# A minibinder on the helical face of a MAP3K TRAFs-binding domain

The target surface in this case was built mostly from helices, with a few loops, and mixed aromatic and aliphatic side chains with polar and charged ones. It belongs to a MAP3K TRAFs-binding domain-containing protein from Gongylonema pulchrum, and the sequence used may represent a single domain.

Target sequence: MFFRRNREGDRDRALQTVLQITSSCKDGTAVSPDVICLAGRIYKDKFITSNYEDRESLDKAIEWYRRAFDLSPLEYSGINLITLLRARGETFENNSEMQQIAVVLNSLLGRKGALANLTEYWDVATYFEVSVLAEDYPKACQAALKMAIMKPPIW

The binder was a three-helix miniprotein of 70 residues.

Starting sequence: MKNTSKTILKQIEDLEAYIKKEGLASPKSVKKWEKETKDIKKKIDNMEEPDEELMKAALKLMAFLVSLIR

Predicted structure:
């Protein structure tokens, strides 16, 4: 009990540190996208560990991942943003932001090179997720097979 | 399409409609999603030759699961 409360408190202290850093920057260009994604991840984890009842944390996670993606459009922030929007109940048909993110992610994936050359599990998983979003099911199937052969990280 | 493929496809479509309506914002919707995805995966894994439409639906469901755990 106390160790779990202490870990919750550690998460809150980390979040306050990130919030202080980001609020003291006059423009957003001085704050690393990785630091912004940490805030997004902390709120995502709060949402999940609340048995998905903490809607405020869901909304804040979305805002932080959106900020990160707007500052530096990368696969990690874009995939998390789409996932959390879907968890909020939004769809690609009714959300132009989700459509735009998917276009950007597909462009980023093309720059990573061929699927055969990807050696990290989460890079192959990104290829898979983006292929499904683009409705390129042949690519998605190839990526899924490669993921099944690769052993996922312990997490 | 075979009757077993139609049954599994309808199960996937019903689950997606449920999540679109309810999201993953309650313990009830999360438990239903987890239970249904496990059942669907088991059924597909036991099939010799799933139809193209079923495979597309399964790939979309798998991508959502992967996205949640990252």

None of these binders was made or assayed, so every structure and outcome is a computed prediction. Each variant was built on the best design so far, called the incumbent, and compared with it. The first incumbent was the starting design, which could not be placed on the target with confidence.

## The binder's third helix and terminal arginine

The first variant, F64Q, scored level with the incumbent. Exchanging an aromatic ring in the binder's third helix for a polar amide left the binding mode unresolved, and the mutation was not kept.

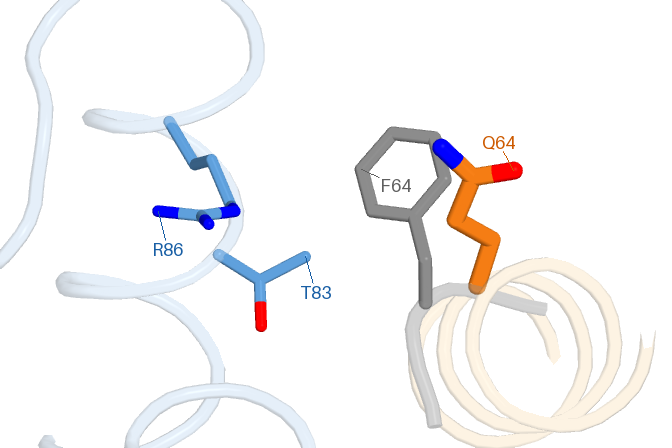
F64Q is shown with target T83 and R86; in all close-ups the old side chain is gray, the new one orange and the target's residues blue. Dashes in these pictures mark polar contacts in a single prediction; the text counts only contacts that most of the models share.

L59K, in the same helix, underperformed in silico. It put a charge where a hydrophobic side chain had been, which may have been unfavorable, although neither design had a placement reliable enough to show why.

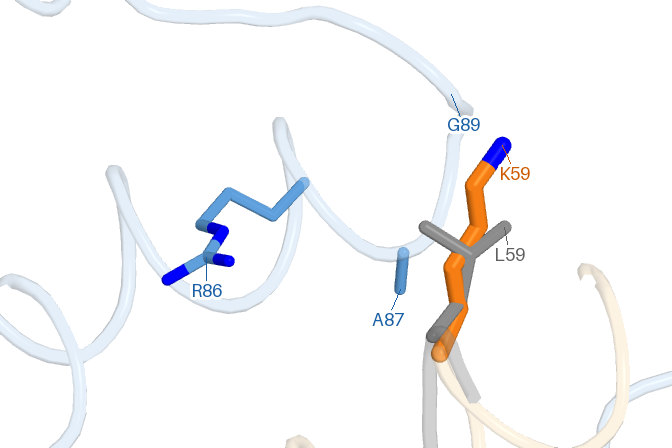
L59K is shown with target R86, A87 and G89, with the old binder laid onto the new pose.

For R70A, the predicted effect was negative. The binder's last residue lost its positive charge and nearly all its reach, but with the complex still uncertain, no particular contact could be blamed.

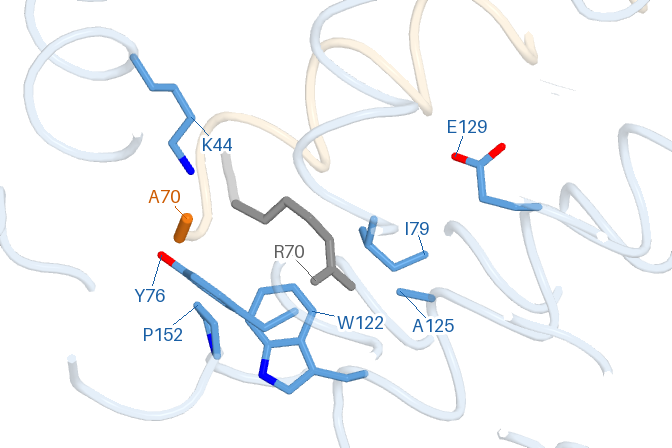
R70A is shown with target residues including Y76, I79, W122 and E129.

The double mutation F64Y+R70Q also scored below the incumbent. It added a hydroxyl to the ring at 64 and put a shorter, neutral side chain at 70. No dependable pose emerged, and this variant alone could not separate the two effects.

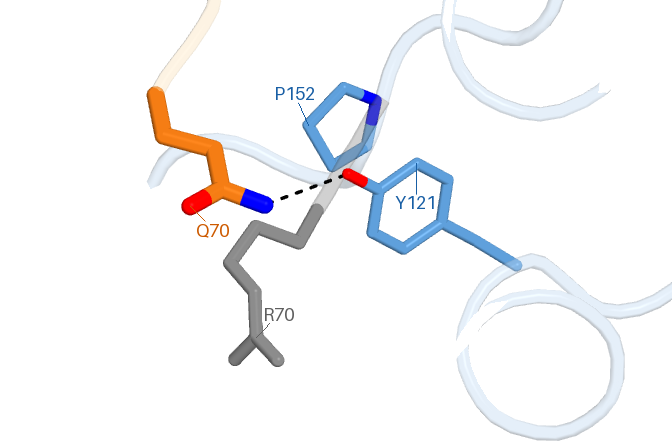
R70Q is shown with target Y121 and P152, with the old binder laid onto the new pose.

S67A was expected neither to help nor to hurt. Removing this hydroxyl near the end of the third helix left the docking as ambiguous as before.

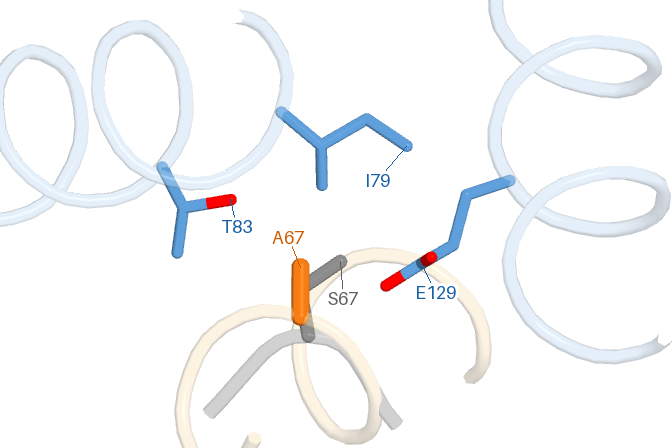
S67A is shown with target I79, T83 and E129.

With L59M+K60R, the prediction was essentially unchanged, and the placement remained uncertain. Both mutations were conservative, preserving hydrophobic character at 59 and positive charge at 60. The contrast with L59K suggested that position 59 preferred a nonpolar side chain.

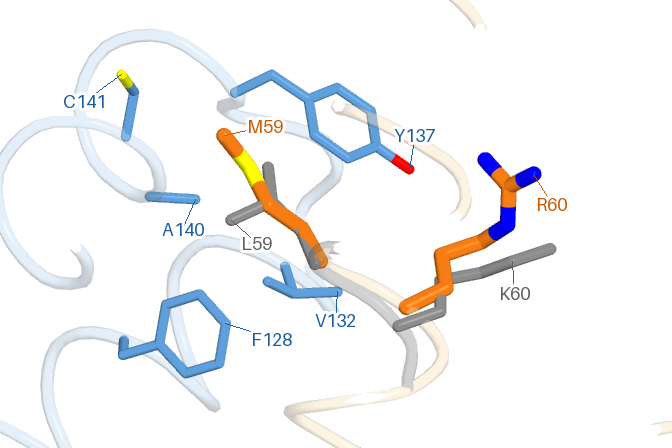
L59M+K60R is shown with target F128, Y137 and C141, with the old binder laid onto the new pose.

F64M performed about as well in silico as the incumbent. A flexible hydrophobic chain did no more than the ring to define an interface.

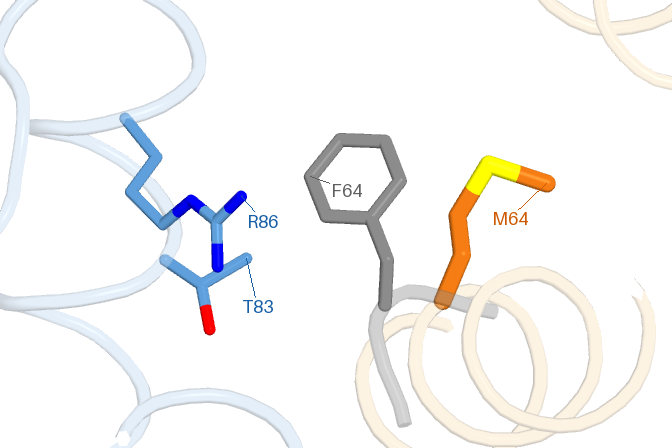
F64M is shown with target T83 and R86.

The predicted effect of F64S was neutral too. Even the removal of most of the side chain hardly registered in a complex that still had no settled geometry.

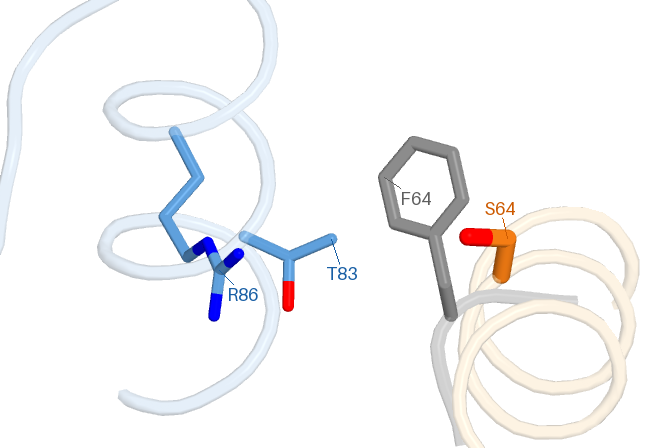
F64S is shown with target T83 and R86.

F64Y on its own scored alongside the incumbent, again without a trustworthy pose. This pointed to R70Q as the likely liability in the earlier pair. Position 64 had proved indifferent to size and polarity, and the starting design remained the incumbent.

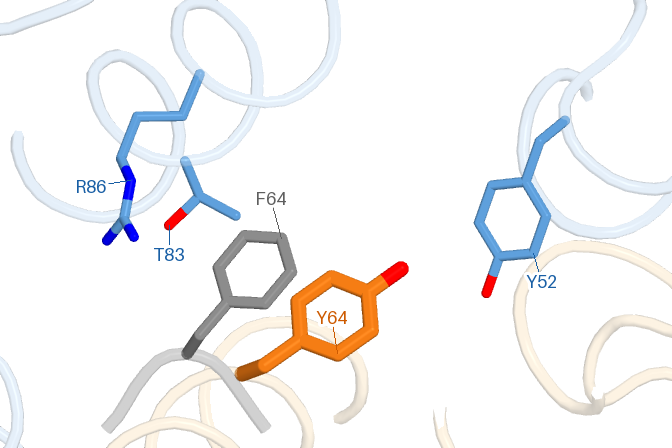
F64Y is shown with target Y52, T83 and R86.

## The binder's first helix and adjoining loop

L24M made no appreciable difference in silico. The methionine, in the loop after the first helix, only grazed target Y52, and the mutation was not carried forward.

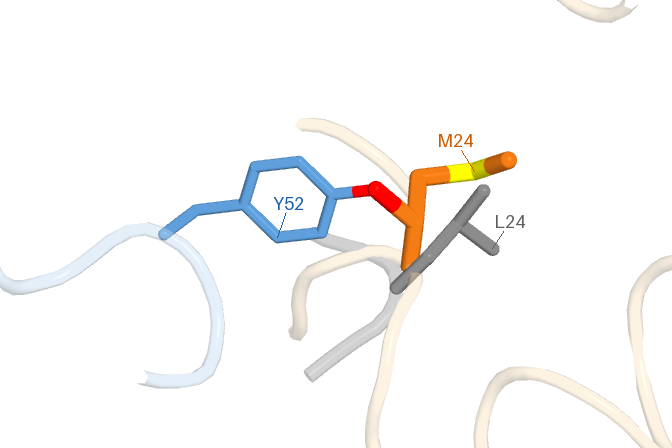
L24M is shown with target Y52, with the old binder laid onto the new pose.

With L15K, the modelled interface improved greatly. Where the leucine design had lacked a credible placement, the new lysine in the first helix formed a hydrogen bond to target Y121. Lysine carries a hydrogen-bond donor at the end of a long aliphatic stem, an option leucine does not offer. That bond may have helped fix the binder's orientation, though it need not explain the whole gain. This variant became the incumbent.

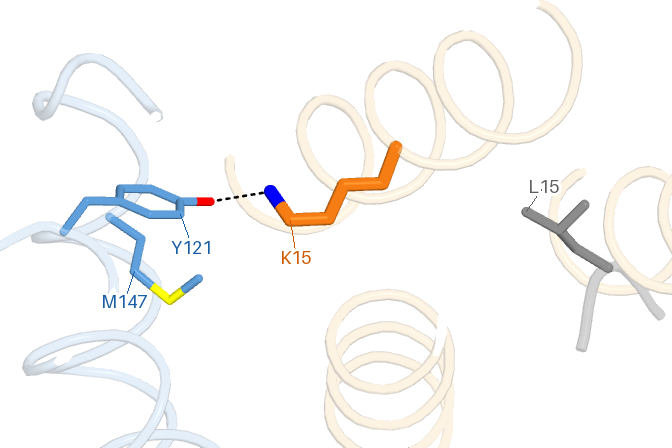
L15K is shown with target Y121 and M147.

K20D+L59W scored about the same as the incumbent, although the binder shifted on the target. K20 had made no persistent contact, whereas D20 formed a salt bridge with target R86 and rested against T91. L59 had packed against target Y137, A140 and C141; the bulkier tryptophan kept Y137 and C141 but traded A140 for F128.

In the shifted pose, binder E16 also formed a salt bridge with R86, binder I19 leaned on that arginine, and the backbone of binder L24 hydrogen-bonded to target R55. In exchange, binder T4 and T7 left target L145, and binder Q11 lost its hydrogen bond to the backbone of target A144. Gains and losses apparently cancelled, and neither mutation was kept.

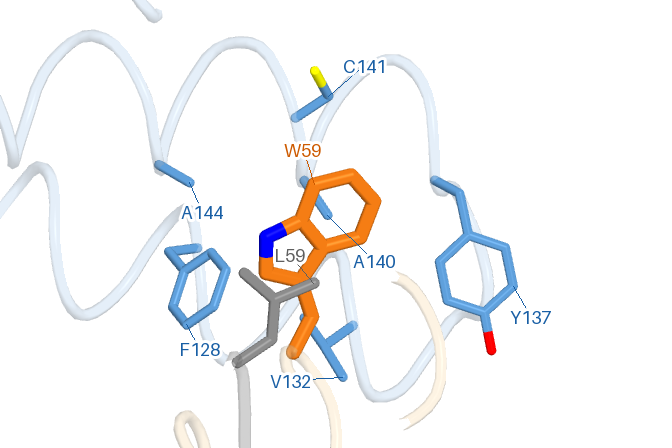
L59W is shown with target F128, Y137, A140 and C141.

## The target's hydrophobic patch from F128 to M147

M1N+V66I outperformed the incumbent in silico and replaced it. Neither methionine nor asparagine at position 1 had a lasting contact with the target. In the third helix, V66 had packed against target F128 and E129, and isoleucine, longer by one carbon, retained both while reaching M147. Fuller hydrophobic packing was a plausible explanation, but the mutations were not tested separately, so neither could be given the credit.

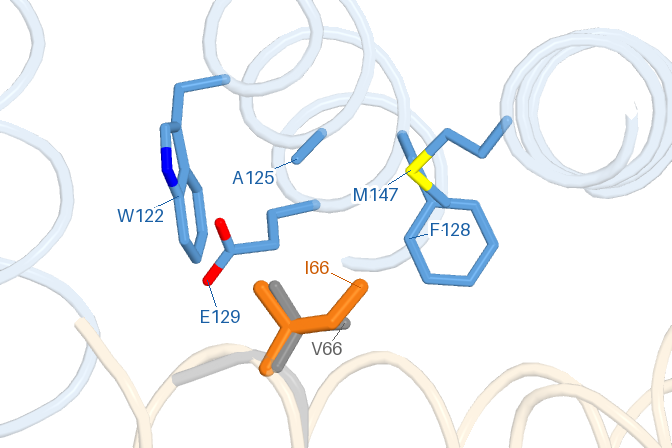
V66I is shown with target residues including F128, E129 and M147.

I8Q was expected to hurt and was discarded. The binder's isoleucine had sat against target A144, while glutamine merely brushed C141, A144 and L145. Binder T7 also lost its packing on L145, although binder Q11 gained a hydrogen bond to the backbone of target A148. A flexible polar amide was probably a poor substitute for a branched hydrocarbon on this nonpolar surface.

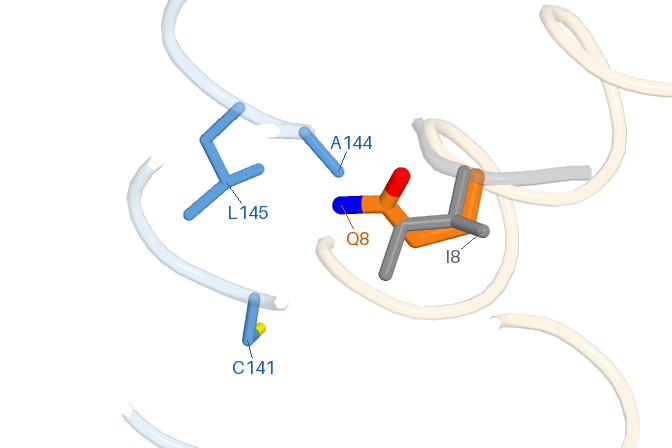
I8Q is shown with target C141, A144 and L145.

## The target surface around the binder's C-terminus

The predicted effect of L68I was positive, and it joined the incumbent. Both isomers packed against target I48, and the only new contact was a distant hydrogen bond from the backbone of binder G23 to target R11. Moving the side chain's branch point may have subtly reseated the binder, but the local contacts did not explain the gain.

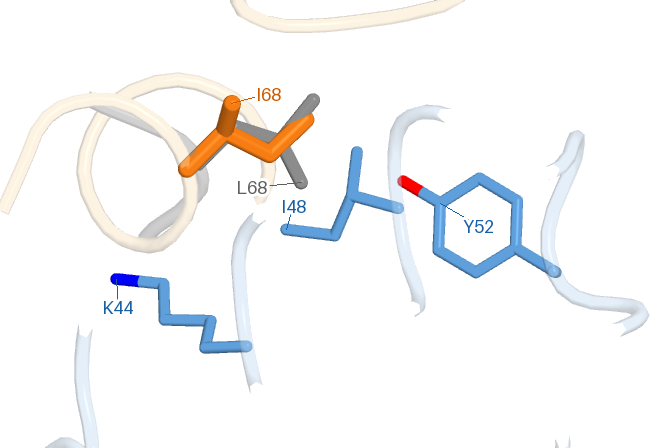
L68I is shown with target K44, I48 and Y52.

With I68K, the modelled interface deteriorated sharply, so isoleucine stayed. The lysine still touched target I48 and even added a salt bridge to target D45. However, the hydrogen bonds from binder G23 to target R11 and from binder S26 to target N51 disappeared. A new ion pair apparently could not compensate for weaker hydrophobic packing and a disturbed loop.

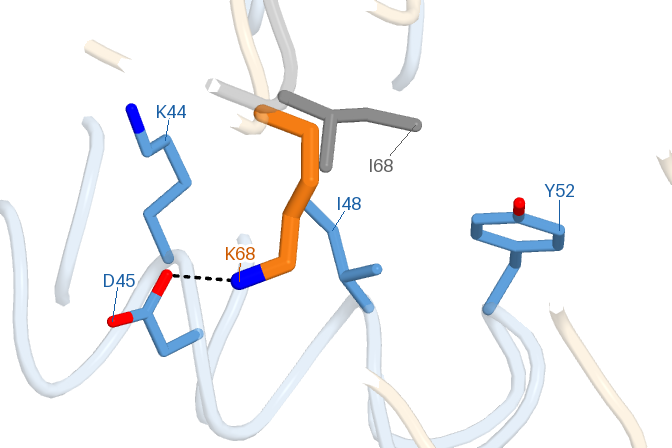
I68K is shown with target K44, D45, I48 and Y52.

R70Y scored on a par with the incumbent and was not adopted. The arginine had packed against target I79, W122 and E129, formed a salt bridge with E129, and hydrogen-bonded to T126 and the backbone of W122. Its own backbone had bonded to target R41 and Y76.

Tyrosine gave up most of that polar network, but packed against Y76, I79 and W122 and made backbone hydrogen bonds to Y76 and N80. Elsewhere, binder G23 lost its bond to R11 and binder L59 its contact with C141. Since alanine and probably glutamine had been unfavorable in the starting design, a large side chain seemed to matter more here than charge itself.

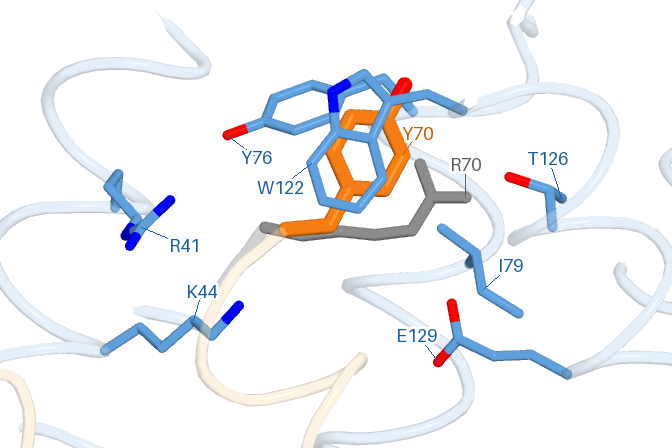
R70Y is shown with target residues including Y76, I79, W122 and E129.

T7D+I66V left the prediction roughly where it stood, and neither mutation was retained. Aspartate packed against target L145 as threonine had. Valine kept target E129 but lost F128 and M147, while binder R70 gained packing against target T126. Those losses carried no net penalty in this pair, a caution against attributing the earlier gain to I66 alone.

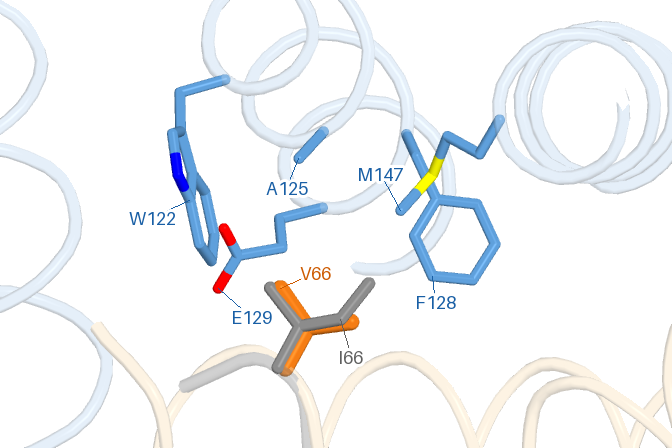
I66V is shown with target residues including F128, E129 and M147.

## The whole interface

The best design overall carried M1N+L15K+V66I+L68I. It scored far above the starting design and had a confidently predicted interface.

Final sequence: NKNTSKTILKQIEDKEAYIKKEGLASPKSVKKWEKETKDIKKKIDNMEEPDEELMKAALKLMAFLISIIR

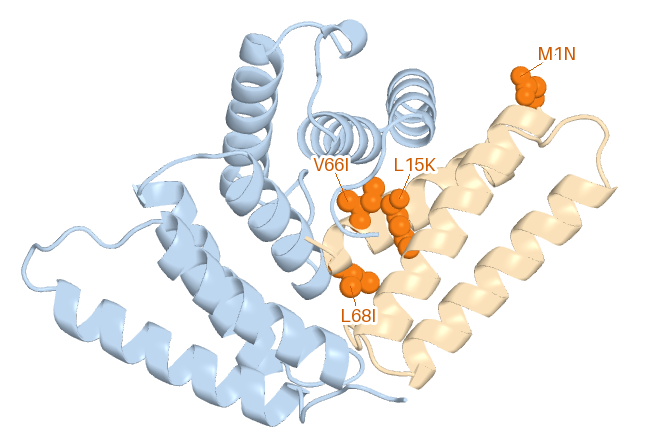
The final complex is shown with the target in pale blue, the binder in pale orange and the side chains that differ from the start as orange spheres.

The predictions favored a binder that covered the target's hydrophobic patch with nonpolar side chains. Binder I8 lay on target A144, while binder L59, M62, A63 and I66 shared target F128 and neighboring residues, including Y137 and M147. At the other contact sites, binder Y18 packed against target I154 and W155, binder I69 against W122 and W155, and binder W33 against Y52. Polar contacts completed the modelled interface, with binder E22 paired with target R7 and binder S26 and S29 bonded to target N51.

The clearest predicted preferences were for lysine at binder position 15, within hydrogen-bonding reach of target Y121, and for isoleucine at 68, against target I48. Position 70 appeared to need a large side chain, arginine or tyrosine, to lie along target I79 and W122. Isoleucine at 66 made fuller contact than valine, though its separate benefit was unproven. The predictions argued against glutamine at 8, lysine at 59 and a shortened side chain at 70, and most strongly against lysine at 68, even with a salt bridge on offer.